# Editing a minibinder against a Deinococcus Fido domain-containing protein

The target is a Fido domain-containing protein from Deinococcus.

Target sequence: MTVYLTPGQVTALHDRALARYGGTPGLRDPGALASALAQPAMEAFGMQLYPSLPEKGAAYLFFLARNHPFVDGNKRTAYAASAIFLMVNGAGLSGPDDAVFTLVLDTAQGKHPDPRAVADALRPLVTLP

Starting binder: MTEEEAEIISKAIDKALDRFKETEFGGIRFTEEELAGMTPEEKRRLDRRFMQRIVIEVLLEIARENPELFYRLLDKLLRR

Here is the predicted structure of the unmutated complex.
Amino acid sequence: MTVYLTPGQVTALHDRALARYGGTPGLRDPGALASALAQPAMEAFGMQLYPSLPEKGAAYLFFLARNHPFVDGNKRTAYAASAIFLMVNGAGLSGPDDAVFTLVLDTAQGKHPDPRAVADALRPLVTLP
Amino acid sequence: MTEEEAEIISKAIDKALDRFKETEFGGIRFTEEELAGMTPEEKRRLDRRFMQRIVIEVLLEIARENPELFYRLLDKLLRR
């Protein structure tokens, strides 16, 4: 069974990111947050849209960065949520230290058109158990 | 992983995030502008410390609740 992050947990991650990095607090769009957090476990026709841990991590990253649910700190929250999700499910992050951060920036800027593109970029950085 | 084990991990995340506020990392703030002025290496170092601390706190809460699950998760993270 996969451990998913709850809206409360992601909000807490966001609050910690603001405490560390500054910015204006606040949840700009509660629906955008709920929508983003529903994605990693999403099923269609009885099949998972994001069946592997890298794909689920990519869904967190993509939808939090692109849905922009908070006033500030969306990029850091997307990074933290994806990384913590992977780690608590036993998957490691490896590769150059700034690679995941660059992926978050590129995603927020629209350089990756969909969560699959993000997953393709993320997969080499993930060490599976 | 069982449903019971997943619940233990989820609760450990909650506890770790509650306690993180009181850690040495909770008082340091940087604006996005200040982050843009940091080298990529500096940003990586800060992000790594933040992530490592959260994971350690989660692991410690799991160890308290279910030591067997703690050792299994630790083994996966160390890539044995």
């Amino acid at each position: 069974m996969t451990v998913y992050l709850t809206p409360g947990q992601v909000t807490a991650l966001h609050d910690r990111a603001l405490a560390r990095y500054g910015g204006t607090p606040g949840l700009r769009d509660p629906g955008a947050l709920a929508s983003a957090l529903a994605q990693p476990a999403m099923e269609a026709f009885g099949m998972q849209l994001y069946p592997s841990l890298p794909e689920k991590g990519a869904a967190y990253l993509f939808f939090l960065a692109r849905n922009h649910p908070f006033v500030d700190g969306n990029k850091r929250t997307a990074y933290a949520a994806s990384a913590i999700f992977l780690m608590v499910n036993g998957a490691g992050l490896s590769g150059p230290d700034d690679a995941v951060f660059t992926l978050v920036l590129d995603t927020a800027q629209g350089k990756h058109p969909d969560p699959r593109a993000v997953a393709d970029a993320l997969r080499p950085l993930v060490t599976l158990p | 992983m069982t449903e019971e084990e997943a619940e233990i991990i989820s609760k450990a995340i909650d506890k770790a995030l509650d306690r993180f506020k009181e850690t040495e990392f909770g008082g340091i703030r940087f604006t996005e502008e200040e982050l843009a002025g940091m080298t990529p290496e500096e940003k990586r170092r800060l992000d790594r410390r933040f992530m490592q601390r959260i994971v350690i706190e989660v692991l410690l809460e799991i160890a308290r609740e279910n030591p067997e699950l703690f050792y299994r998760l630790l083994d996966k993270l160390l890539r044995r």

All structures here are models, and every effect on binding comes from a computed interface score rather than an experiment.

## R44N

Q: What does R44N do in the binder's third helix?

A: Predicted affinity is about the same. R44 forms a salt bridge with target D98 and touches D97, while the shorter, neutral asparagine rests against target F101 instead. That salt bridge seems dispensable, and the starting binder remains the best design so far.

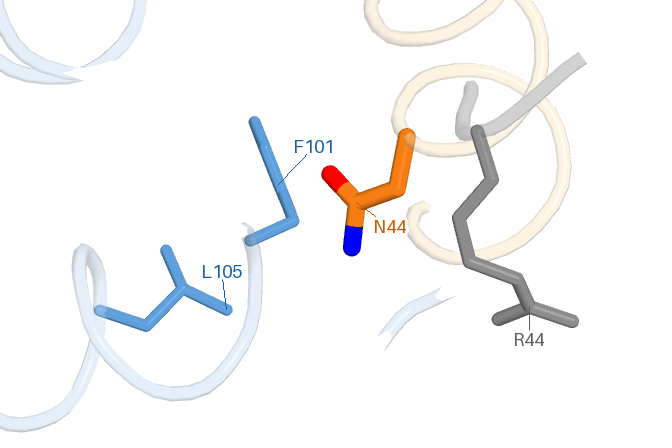
R44N near target F101 and L105, with the old side chain gray, the new one orange and target residues blue, as in all close-ups. In every panel, a dashed line is a polar contact in that particular model; the text counts only contacts that most of the models share.

## L17I

Q: How does L17I fare in the first helix?

A: The mutant is a poorer predicted binder. Both side chains touch target Q9, A12 and L13, but leucine's backbone hydrogen bond with target R16 disappears. Isoleucine branches closer to the backbone and may fit this spot less comfortably.

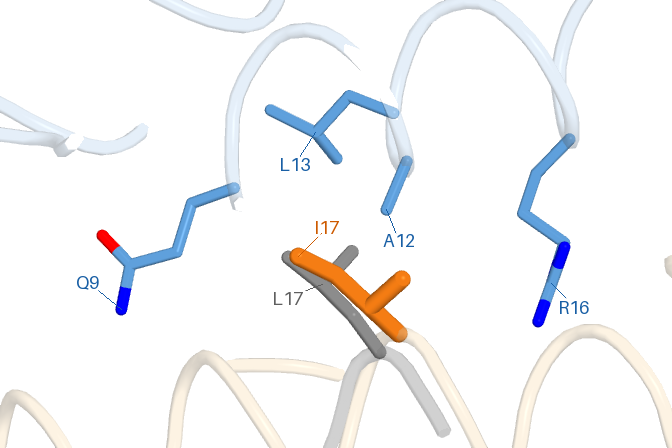
L17I beside target Q9, A12, L13 and R16.

## E32I+D47I

Q: What comes of E32I+D47I, in the second and third helices?

A: The pair is inferior by the score. Binder position 32 has no lasting target contact either way. D47 gives up a hydrogen bond to target Y21 and a salt bridge with R76, while isoleucine lies against Y21, R76, Y79 and F101. The new packing may not repay those losses, but the two edits cannot be judged separately.

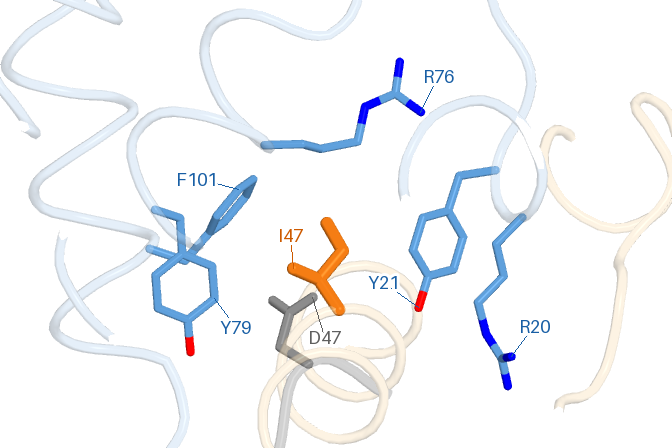
D47I among target R20, Y21, R76, Y79 and F101.

## D47E

Q: What happens when D47E lengthens the acidic side chain?

A: The mutant is predicted to bind more weakly. Glutamate still touches target Y21 and R76, but it loses the R76 salt bridge and the contact with Y79. The extra carbon probably puts the charge out of position.

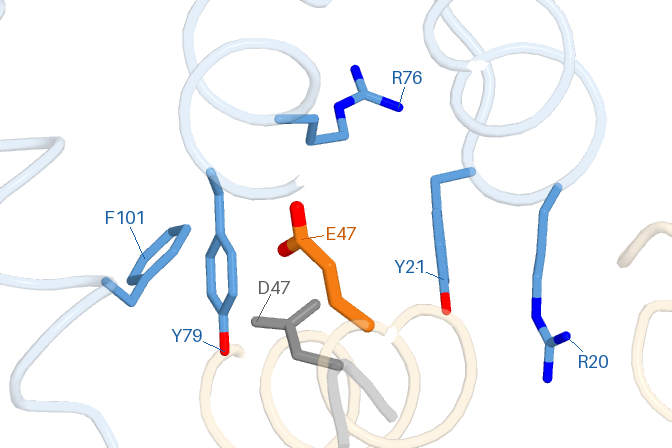
D47E with target Y21, R76 and Y79 nearby.

## L35R

Q: Does L35R, in the second helix, make a difference?

A: The score hardly moves, so the edit is not kept. Arginine preserves leucine's contact with target Y21 and adds a hydrogen bond to its backbone. The position apparently accepts either a hydrophobic side chain or a long charged one.

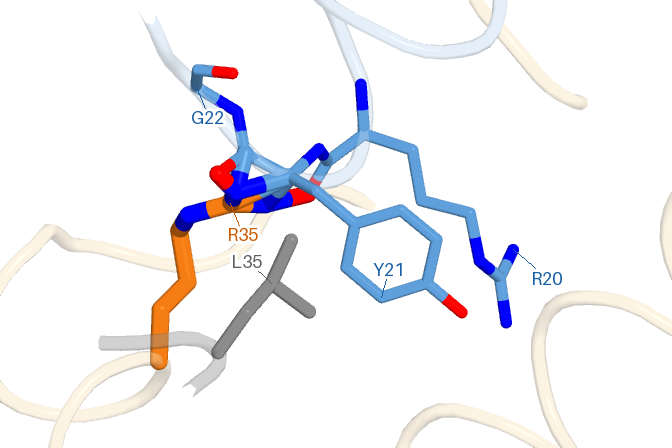
L35R next to target R20, Y21 and G22.

## R29D

Q: What is the effect of reversing a loop charge with R29D?

A: Predicted binding is essentially unchanged. The binder trades a contact with target A19 for a salt bridge with target R20, while its R44 loses the bridge to target D98. These changes may cancel, and the edit is left behind.

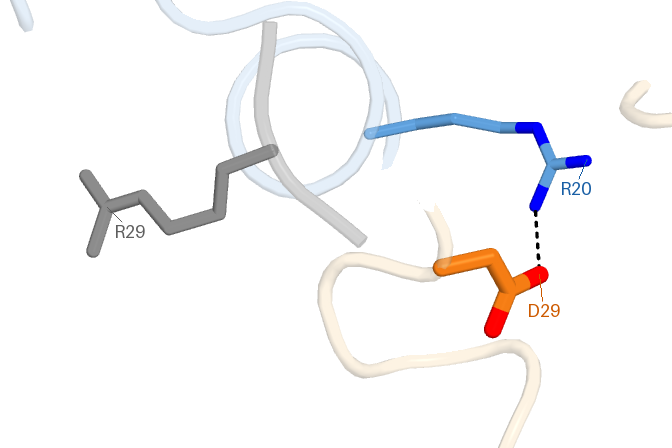
R29D and target R20.

## L17R

Q: How does the binder respond to L17R?

A: It is far inferior by the score, and no reliable bound arrangement emerges. L17 normally sits against target Q9, A12 and L13. A long, positive side chain probably suits this largely nonpolar patch badly, especially with target R16 close by.

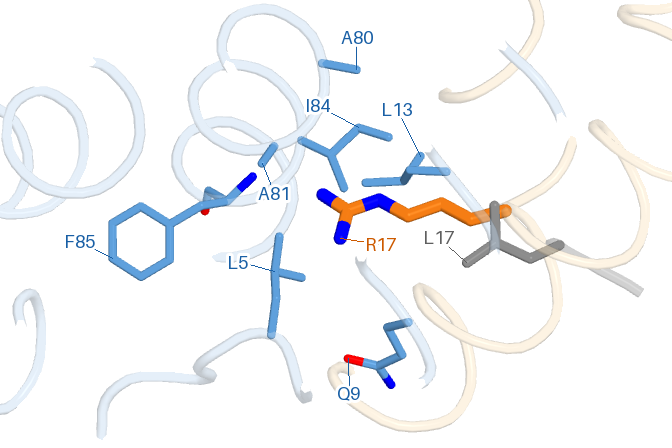
L17R overlaid on the earlier pose, near target L5, Q9, L13 and I84.

## L17F

Q: What about an aromatic ring at the same position, L17F?

A: Predicted affinity is lower. Phenylalanine keeps the contacts with target Q9, A12 and L13 and reaches I84, but the backbone hydrogen bond with R16 goes. Binder D47 also loses its salt bridge with target R76, so the ring's bulk may shift the binder.

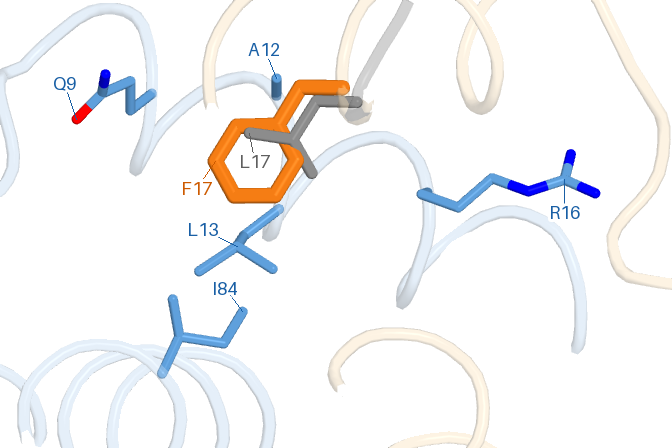
L17F against target Q9, A12, L13, R16 and I84.

## I13P

Q: Where does I13P leave the design?

A: It becomes a much poorer predicted binder, with no trustworthy placement on the target. I13 lies in the first helix and touches target Q9 and V88. Proline offers less hydrophobic reach and lacks the backbone NH that a helix needs, so both packing and helix probably suffer.

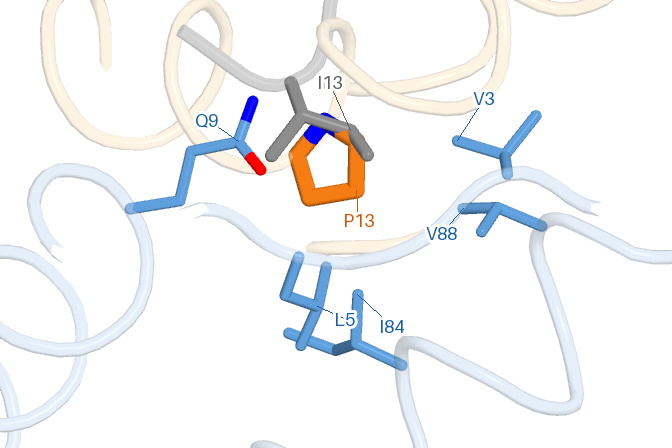
I13P overlaid on the earlier pose, near target Q9, I84 and V88.

## S10V

Q: How does S10V, one helical turn earlier, turn out?

A: The mutant is predicted to bind far more weakly, and its position on the target is uncertain. S10 hydrogen bonds with target Q9 through both side chain and backbone. Valine has no hydroxyl and is bulkier, which plausibly disrupts this close polar pairing.

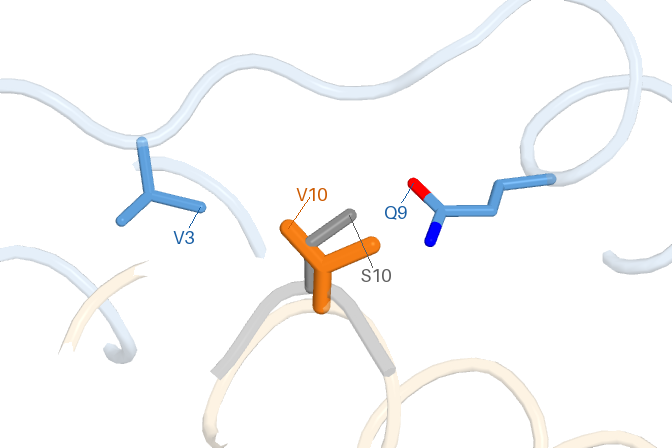
S10V beside target V3 and Q9.

## D47F

Q: What follows from D47F in the third helix?

A: Predicted affinity is much higher, and this mutant becomes the best design so far. The salt bridge with target R76 is gone, but the ring nestles against target Y21, R76, Y79 and F101, with a backbone hydrogen bond to Y21. Binder F25 also engages target R20.

Isoleucine reached the same residues in E32I+D47I, so hydrophobicity alone may not be enough. A broad, flat ring probably fits these aromatic neighbors better.

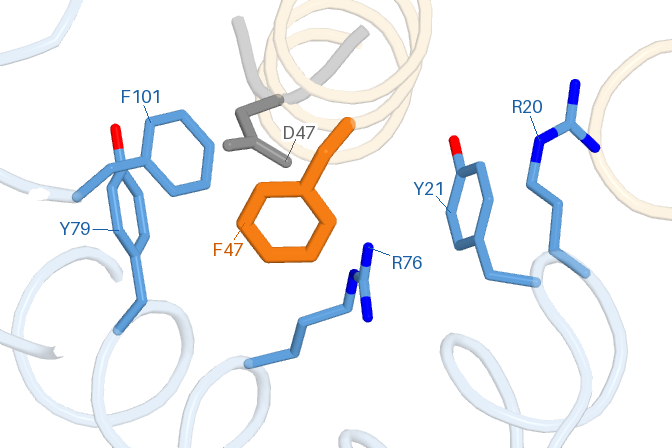
D47F among target R20, Y21, R76, Y79 and F101.

## L17Q

Q: With F47 in place, what does L17Q do?

A: The mutant is a far poorer predicted binder, and the complex cannot be modelled with confidence. Glutamine is close to leucine in size but brings a polar amide to target A12 and L13. As with arginine, burying a polar group here is probably costly.

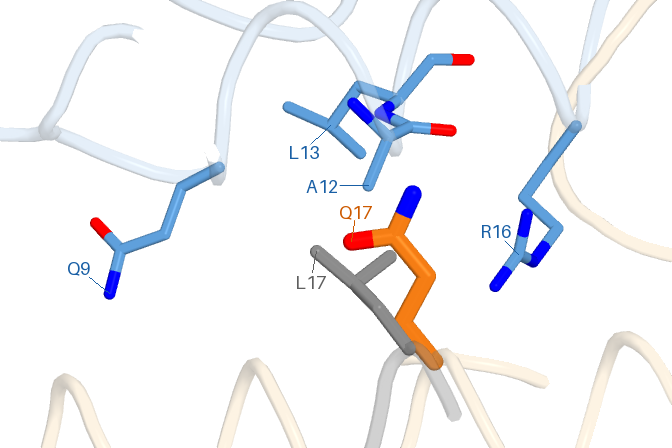
L17Q overlaid on the earlier pose, beside target Q9, A12, L13 and R16.

## L17I+R48H

Q: How does the combination L17I+R48H perform?

A: Predicted affinity is much lower. I17 again lacks the backbone hydrogen bond with target R16. In the third helix, R48 gives up its salt bridge with target D97, and histidine only grazes Y79 and D97. L17I alone cost less on the starting binder, which suggests that R48H adds to the loss, though the backgrounds differ.

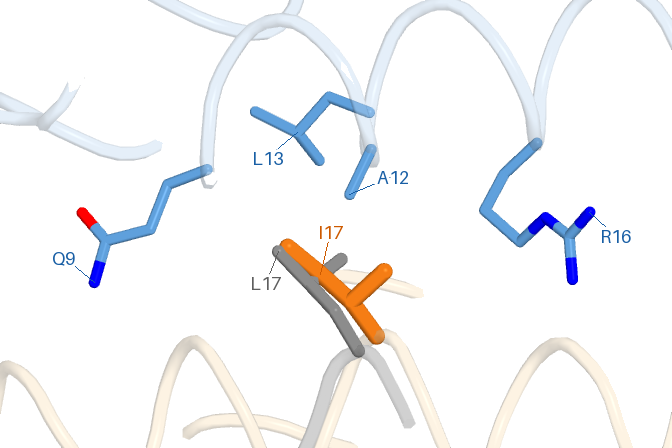
L17I, from L17I+R48H, with target Q9, A12, L13 and R16.

## M1F+K76E

Q: What results from M1F+K76E, at the binder's N-terminus and in its fourth helix?

A: The pair is far inferior by the score. Binder F1 keeps the backbone hydrogen bond with target M1 and the contact with V3, and adds N89. E76 touches target G90 and P129, as lysine does. These contacts do not explain the drop. Elsewhere, binder V58 and L59 lose touch with target M87, but neither edit can be singled out as the cause.

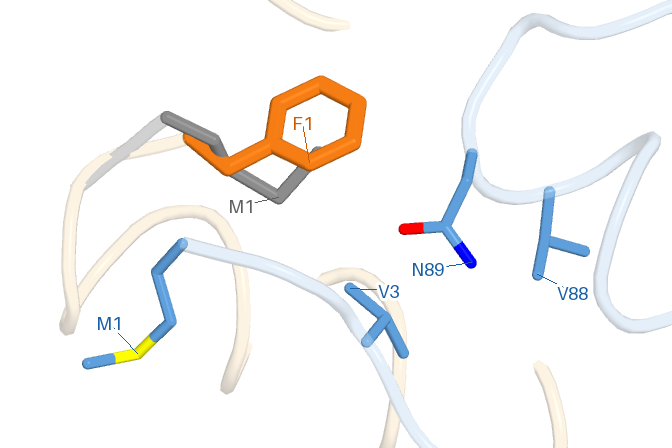
Binder M1F near target M1, V3, V88 and N89.

## F50S

Q: What does F50S change in the third helix?

A: The mutant is predicted to bind more weakly. F50 spreads across target R16, A17, R20 and Y21, whereas serine merely brushes R20 and Y21. The ring probably supplies a nonpolar surface for the arginine stems and the tyrosine that a small polar residue cannot.

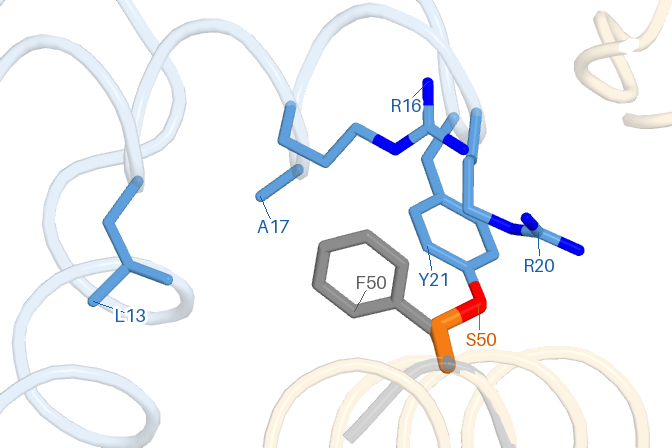
F50S facing target L13, R16, A17, R20 and Y21.

## R79I

Q: Does R79I matter, at the end of the fourth helix?

A: Yes, predicted affinity is lower. R79 touches target P129 and hydrogen bonds to its backbone, while isoleucine makes no persistent contact. Reaching the end of the target chain seems to take a long hydrogen bond donor.

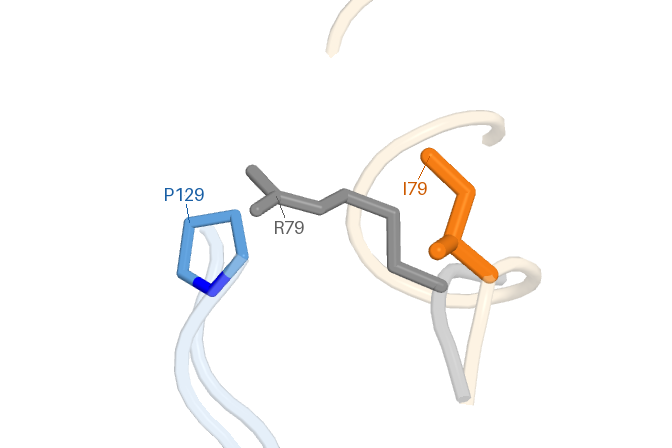
R79I and target P129.

## F47A

Q: What happens when F47A trims the ring to a methyl group?

A: The design is a much poorer predicted binder. Alanine still touches target Y79 and F101 but loses Y21 and R76, including the backbone hydrogen bond. This supports the idea that the gain from D47F comes from the ring filling the site, beyond simply removing a charge.

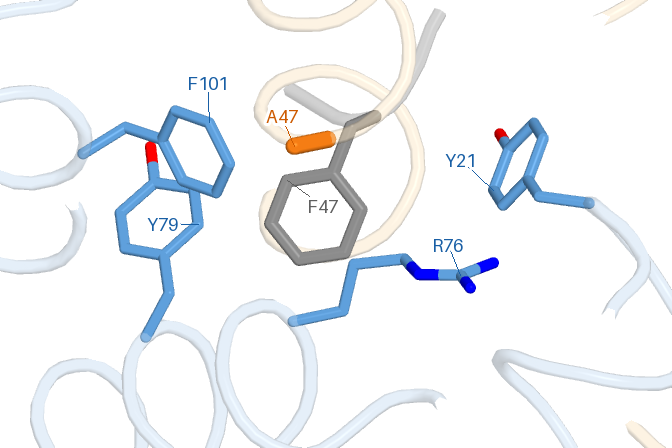
F47A among target Y21, R76, Y79 and F101.

## G27M+R80Q

Q: How do G27M+R80Q, in a loop and at the binder's C-terminus, work out?

A: The mutant is superior by the score, and both edits join the best design so far. R80 only skims target T127, whereas glutamine hydrogen bonds to the backbone of target G90, G92 and T127. Position 27 has no stable target contact before or after, yet nearby binder I28 and F30 gain contacts with target R20. The new hydrogen bonds, a reshaped loop or both could be responsible.

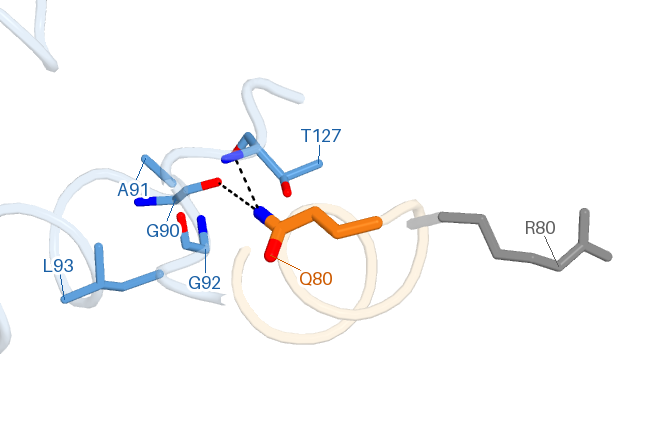
R80Q beside target G90, A91, G92, L93 and T127.

## L46D

Q: What does L46D bring to the third helix?

A: The mutant is predicted to bind more tightly, and the edit is kept. Aspartate retains leucine's contact and backbone hydrogen bond with target Y21, then adds a side-chain hydrogen bond to Y21 and a salt bridge with target R20. A short acid appears to complement both residues while neighboring F47 supplies the packing.

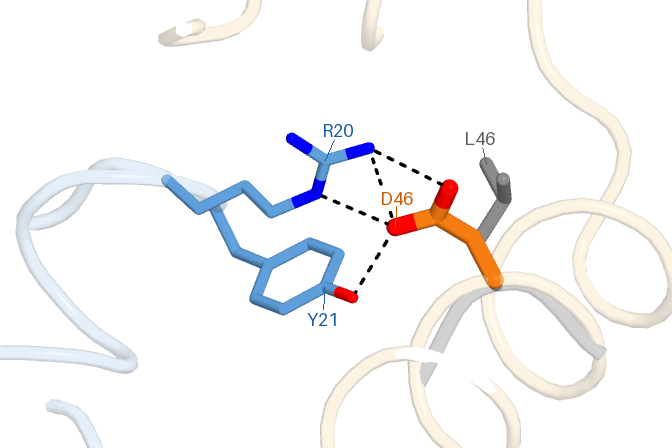
L46D with target R20 and Y21.

## The final design

The best design overall carries G27M+L46D+D47F+R80Q. It is a far better predicted binder than the start, and its interface is modelled with confidence.

Final sequence: MTEEEAEIISKAIDKALDRFKETEFGMIRFTEEELAGMTPEEKRRDFRRFMQRIVIEVLLEIARENPELFYRLLDKLLRQ

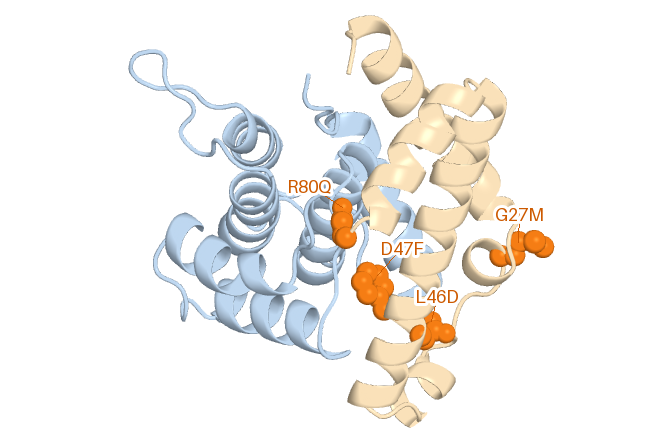
The final complex, with the target pale blue, the binder pale orange and the side chains that differ from the start as orange spheres.

## What this target wants from a binder

The predictions favor aromatic packing from the third helix, with phenylalanine at binder position 47 against target Y21, R76, Y79 and F101, and another at 50 across target R16, A17, R20 and Y21. Beside them, aspartate at 46 pairs with target R20 and Y21. Shrinking either ring lowers predicted affinity, and an acid at 47 scores well below phenylalanine.

In the first helix, the models favor serine at 10 for target Q9, isoleucine at 13 for target V88, and leucine at 17 for target A12 and L13. Valine at 10, proline at 13 and polar or charged residues at 17 are best avoided, and even isoleucine or phenylalanine at 17 scores worse.

At the edges, the predictions favor arginine at binder position 79 and, less certainly, arginine at 48 for target D97. Glutamine at 80, near target T127, and methionine at 27 are supported only as a pair, as is keeping binder M1 and K76. Binder positions 29, 35 and 44 tolerate the substitutions tried, a reminder that gaining or losing a polar contact need not change predicted affinity.